Fitting a helical minibinder to a deazaflavin-dependent oxidoreductase

A surface that mixes greasy and charged side chains poses a chemical problem: a binder must cover the hydrocarbon without stranding charges away from water. This site, on a nitroreductase family deazaflavin-dependent oxidoreductase from Actinomycetes, was such a surface. All structures and changes in binding here came from computation, not measurement.

Target: MSLASRLLRTRWLVRAPIALFRLRLGWIFGTRMLLLEHRGRKTGNPRFVVLEVAERPEPDAFVVVAGLGPGSQWFRNIQANPDVRISVGTRREKPAKARVLTPDDGARAIARYRVEHPTAFAKLEEVMREWAEPLARRSSWEELVPVVELRLNRA

Starting binder: MKKLTREEFFKAFYSALLDFIIIVMLLYERQEEFGGLSEEEFERFEREAEEAYEKFVEDIKELLRRLQ

Here is the predicted structure of the unmutated complex.
Amino acid sequence: MSLASRLLRTRWLVRAPIALFRLRLGWIFGTRMLLLEHRGRKTGNPRFVVLEVAERPEPDAFVVVAGLGPGSQWFRNIQANPDVRISVGTRREKPAKARVLTPDDGARAIARYRVEHPTAFAKLEEVMREWAEPLARRSSWEELVPVVELRLNRA
Amino acid sequence: MKKLTREEFFKAFYSALLDFIIIVMLLYERQEEFGGLSEEEFERFEREAEEAYEKFVEDIKELLRRLQ
Repeated sequence: MSLASRLLRTRWLVRAPIALFRLRLGWIFGTRMLLLEHRGRKTGNPRFVVLEVAERPEPDAFVVVAGLGPGSQWFRNIQANPDVRISVGTRREKPAKARVLTPDDGARAIARYRVEHPTAFAKLEEVMREWAEPLARRSSWEELVPVVELRLNRA
Repeated sequence: MKKLTREEFFKAFYSALLDFIIIVMLLYERQEEFGGLSEEEFERFEREAEEAYEKFVEDIKELLRRLQ
């Protein structure tokens, strides 16, 4: 049994990145990952997810992708309440605003991510195409993938 | 073949490690989202995780060959 297979069987190890962010160790991931705090749309309770940063168009803006599709809970929650908090690099629990990109801008962000991080993107692309390609009648499947800009609020 | 400095090697190693971690997290998230409890779905997870690990190892082997 490989290391990767053991990690997949050990649910708490897969949740370790959230713990590392909560322990002020999120800087280990640089700006490749961030912790998103979002509000449950029914309960209002805080929820946490670690997301890969697809690109950083400006120092205070981070683009993330809903690779599992529009049904993902964090994506639904930020549409209901775009006021979120992010931890990224040395920044901890900073207030931010979520904005869903247009399909066209989102597809362009995906194209840039493909170039910047081809190894991680290759697997993400497989996951995205599985659900998106059957639905993408005449448009490109990339246009169906939700893409979100997380922008730090001005101090 | 362009040789790497120690700094270049570490940056490339770190990038490869993050890619591997990100892929494993994605596979786990997909498993949870789609309720992958069947033996076939779990075997797919394991196969894909092994492939990611093998890719990571091959990347590191290549980086070591280029290290000055």

The binder's first helix made most of the contacts, with help from its second. The starting design served as the current lead until a variant outperformed it.

Trial 1 combined S15W, Y28L and E29L. All told, this variant was predicted to bind more weakly. The new tryptophan lay against target R32 and H117, and both leucines met target V14, but binder position 28 lost its hydrogen bond to target R11. The added nonpolar contact evidently did not compensate, though no edit could be blamed individually.

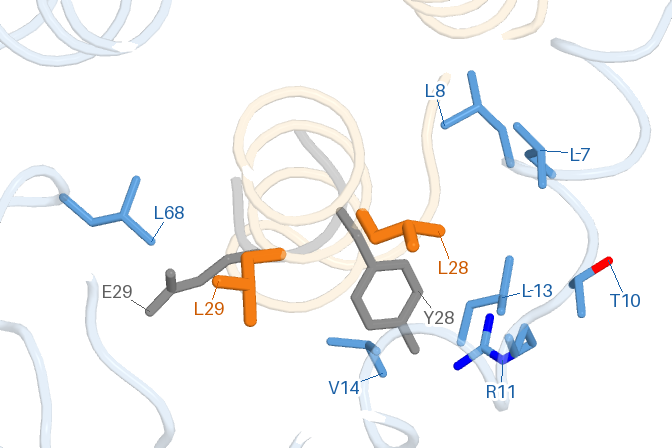
Y28L and E29L near target R11, L13 and V14, with old side chains gray, new ones orange and target residues blue. Throughout, dashed lines are the polar contacts of just the one model drawn; the text follows the consensus of the predictions, so the two can differ.

Trial 2 made the edit R44K, and the variant was expected to lose affinity. The arginine had formed a salt bridge with target E130, which the lysine only grazed. Charge alone seemed insufficient, perhaps because arginine reaches farther and offers more hydrogen-bond donors.

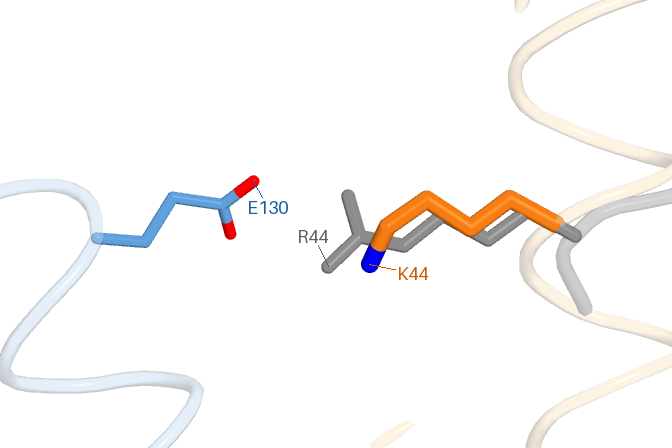
R44K beside target E130.

Trial 3 tested R30F, which was modelled as a far weaker binder than the current lead. The arginine had rested against target L68 and V127, and the variant could not be placed reliably. A rigid ring may have fitted poorly where a flexible chain with a charged tip had lain.

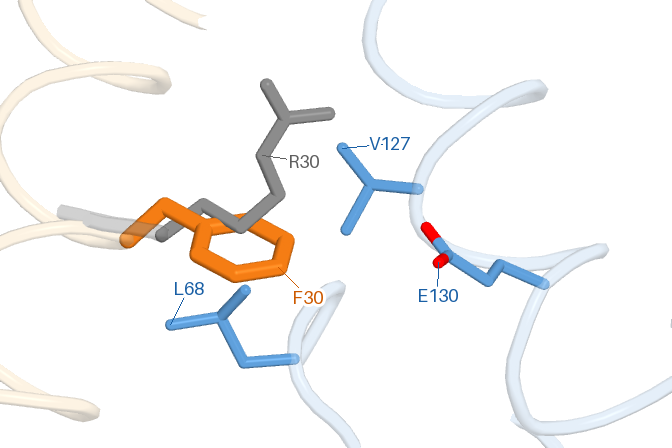
R30F with target L68, V127 and E130.

Trial 4 joined D19E, L26H and E46R. The predicted verdict on binding was strongly unfavorable. Binder D19 and E46 had paired with target R32 and R9, respectively, while binder L26 had nestled against target K123, L124 and V127. No trustworthy pose emerged, so the lengthened acid, polar ring and reversed charge all remained suspects.

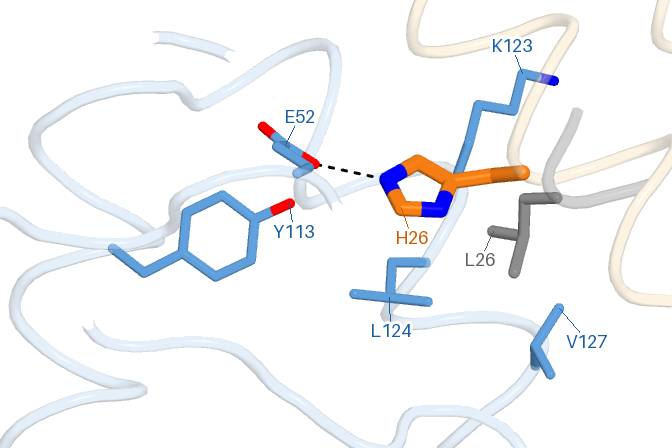
L26H among target E52, K123, L124 and V127.

Trial 5 introduced E33Q, and the model indicated greatly improved binding. The glutamate had simply leaned on target L68, whereas the glutamine also hydrogen-bonded to that residue's backbone. An amide can donate a hydrogen bond where a carboxylate cannot, which plausibly explained the gain. Elsewhere, binder E39 paired with target R6, and binder E46 left target R9. This variant became the current lead.

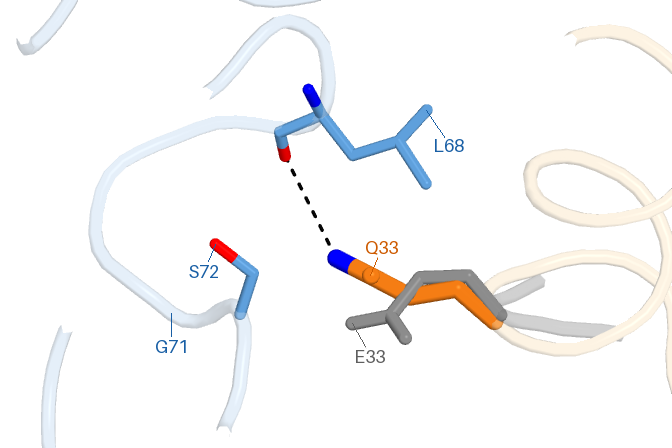
E33Q beside target L68, G71 and S72.

Trial 6 tried D19G, which was expected to bind less avidly than the current lead. Glycine gave up the salt bridge to target R32 and contact with target T119. The binder shifted, and its Y14 lost hydrogen bonds to the backbone of target I28 and G30. The aspartate may have held this end of the helix in register.

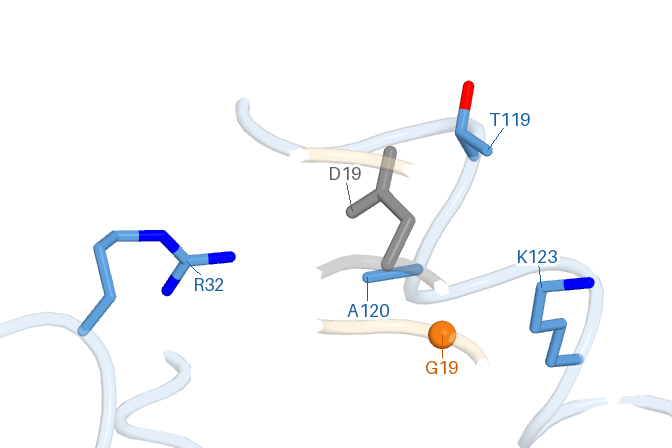
D19G with target R32, T119, A120 and K123.

Trial 7 combined Y28K, L37F and R44G. Overall, the variant was predicted to bind far more weakly, and its placement was uncertain. It gave up the tyrosine's contacts with target T10, R11 and V14 and the salt bridge to target E130, while enlarging a leucine that had only skimmed target L3 and L7. These effects could not be separated.

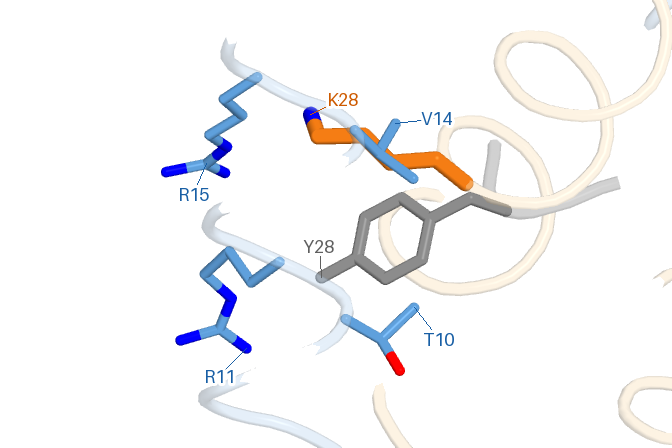
Y28K, laid onto the earlier design's pose, near target T10, R11, V14 and R15.

Trial 8 made the edit V24L, and the variant was expected to keep roughly the affinity of the current lead. Both side chains merely brushed target V14, so the extra carbon apparently found little to bury. The edit was not kept.

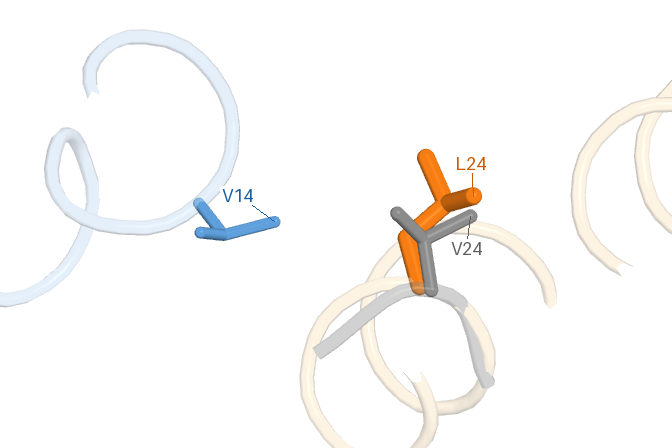
V24L near target V14.

Trial 9 brought together L27A, E29N and E39A, giving what was modelled as a much weaker binder. The alanines lost, respectively, contact with target K123 and the salt bridge to target R6, while the asparagine hardly reached target L68. The binder also shifted, bringing its R30 near the like charge of target K123.

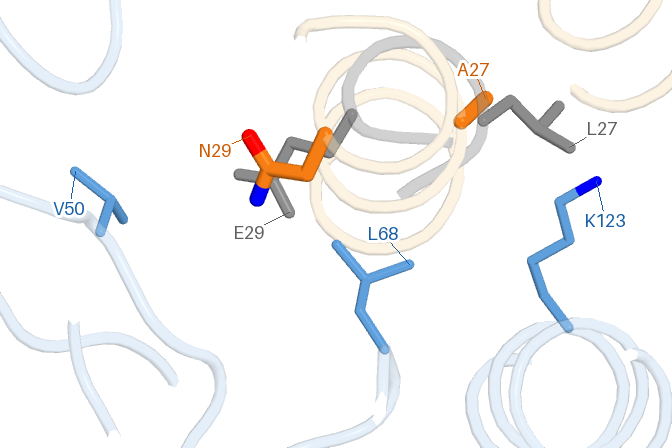
E29N and L27A with target V50, L68 and K123.

Trial 10 tested L18V, L27Y and F34W. Here the computed verdict was heavily unfavorable. The original residues had lain against target F29 and R32, K123, and L68, respectively. Shrinking the first and enlarging the others may have spoiled the fit, but there was no dependable pose to inspect.

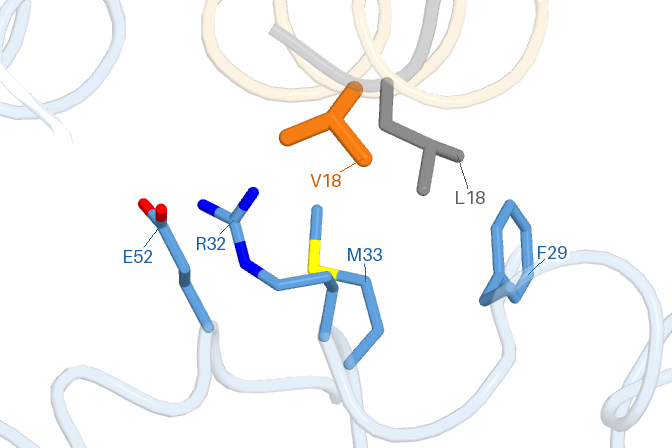
L18V among target F29, R32, M33 and E52.

Trial 11 introduced F45L, and the model reported severely impaired binding. The phenylalanine had touched target T10, whereas the leucine found no lasting partner. The binder shifted, and its Y28 came away from target T10 and R11. That rearrangement may have mattered more than the ring's own contact.

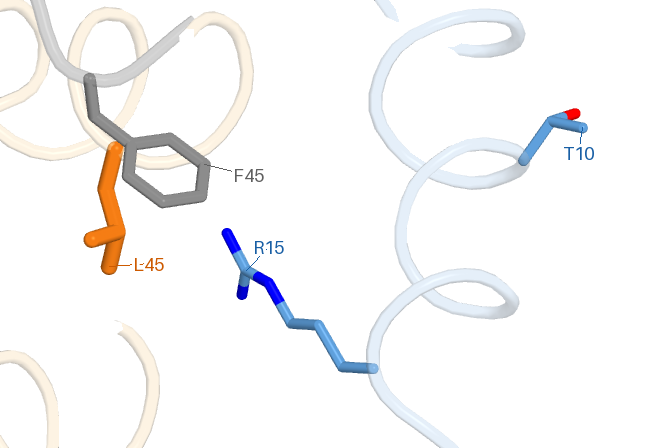
F45L near target T10 and R15.

Trial 12 combined M25Q, L26Y and E46Q, a variant expected to bind far less avidly. The tyrosine gained a hydrogen bond to target E52 but lacked the leucine's contacts with target K123 and V127. Binder Q25 largely withdrew from the nonpolar target P17 and V50, and binder E39 and position 46 both lost their salt bridges to target R6.

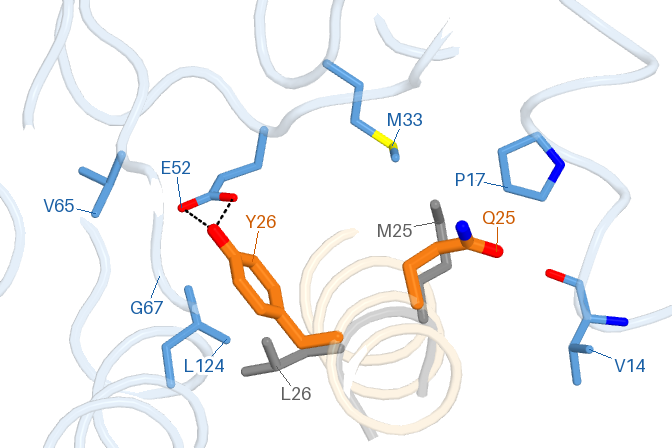
L26Y and M25Q with target P17, M33, E52 and L124.

Trial 13 tested L26F alone. On balance, it was predicted to bind more weakly. The ring kept target L124 and V127 and traded K123 for G67 and L68, but binder Q33 lost its backbone hydrogen bond. Extra bulk here seemed to disturb neighboring interactions, consistent with the histidine and tyrosine variants.

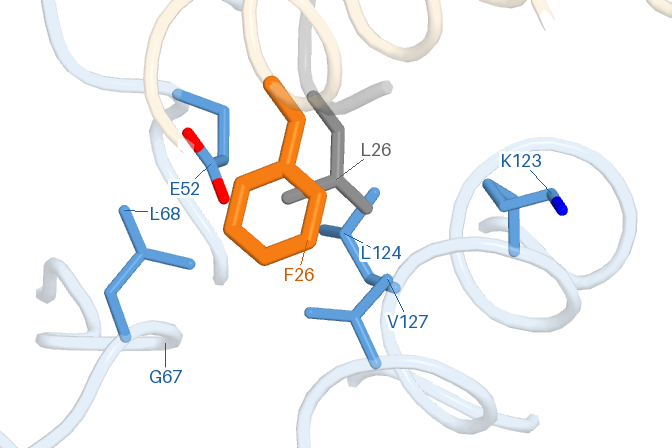
L26F among target G67, L68, K123, L124 and V127.

Trial 14 joined I22F, E39K and R44N, and the variant was expected to lose affinity. The phenylalanine stayed against target E52 and exchanged M33 for A120 and L124. The other edits removed salt bridges to target R6 and E130, a plausible source of the loss.

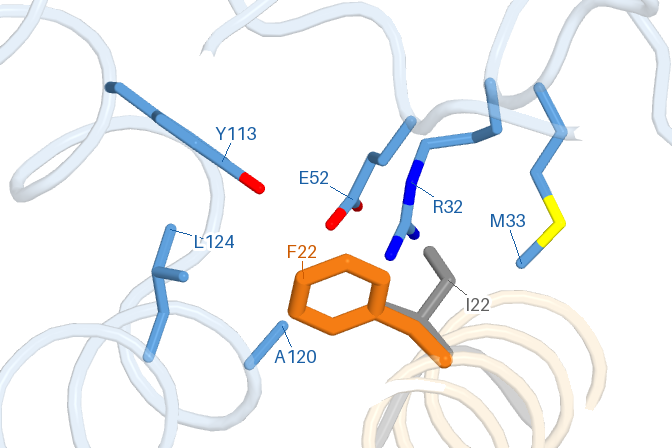
I22F with target M33, E52, A120 and L124.

Trial 15 combined I22F, E29Q and F45T, producing what was modelled as a stronger binder than the current lead. Binder F22 again reached target A120 and L124. Binder E29 had scarcely met the target, but Q29 lay against target V14 and hydrogen-bonded to the backbone of V50. Binder T45 lost contact with target T10, so the ring there was not indispensable in this setting. No edit could claim sole credit, and all were carried into the current lead.

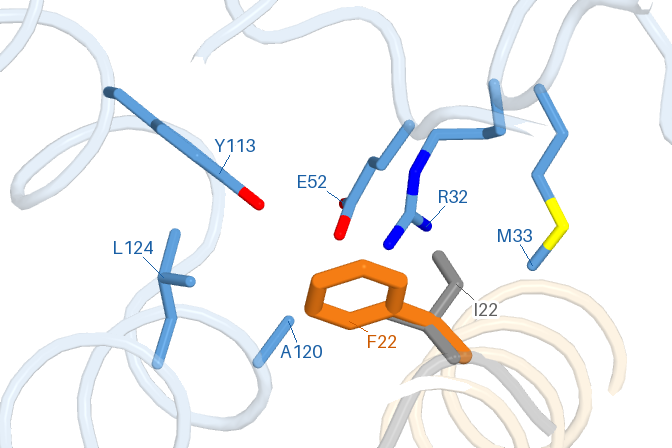
I22F among target R32, M33, E52, A120 and L124.

Trial 16 made the edit F22L, and the predicted verdict was neutral. The leucine stayed against target E52 but touched R32 and M33 instead of A120 and L124. An aromatic ring therefore seemed unnecessary here, and the current lead stood.

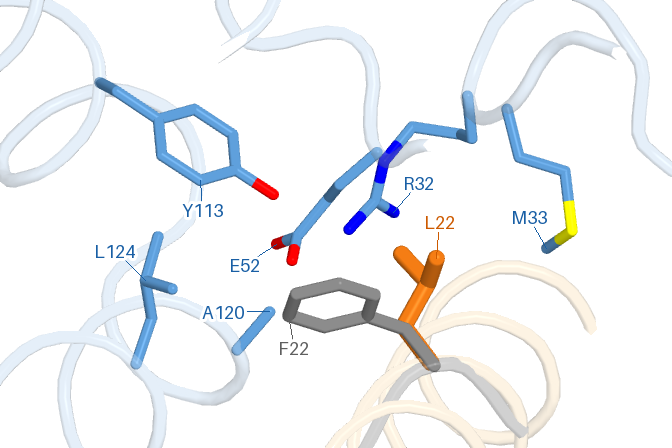
F22L with target R32, M33, E52, A120 and L124.

The best design overall came from trial 15 and carried I22F, E29Q, E33Q and F45T. It was predicted to bind far more strongly than the start, with a confidently modelled interface.

Final binder: MKKLTREEFFKAFYSALLDFIFIVMLLYQRQEQFGGLSEEEFERTEREAEEAYEKFVEDIKELLRRLQ

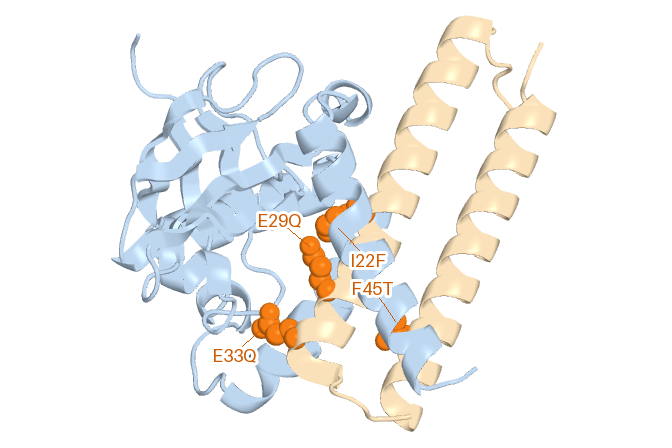
The final complex, with the target pale blue, the binder pale orange and side chains that differ from the start as orange spheres.

The predictions favored a nonpolar center on the binder's first helix: leucine at 26 against target L124 and V127, phenylalanine or leucine at 22 and, less directly tested, L18 and M25. Around it they favored polar groups with definite partners. Binder Q33 bonded to the backbone of target L68, and binder Q29, never tested alone, to that of V50. Binder D19 and R44 paired with target R32 and E130, and binder R30 lay along target L68 and V127.

The predictions argued against rings at binder positions 26 and 30, glycine at 19, lysine at 44 and, at least on its own, leucine at 45. Above all, they discouraged gaining nonpolar contact at the expense of existing hydrogen bonds and salt bridges.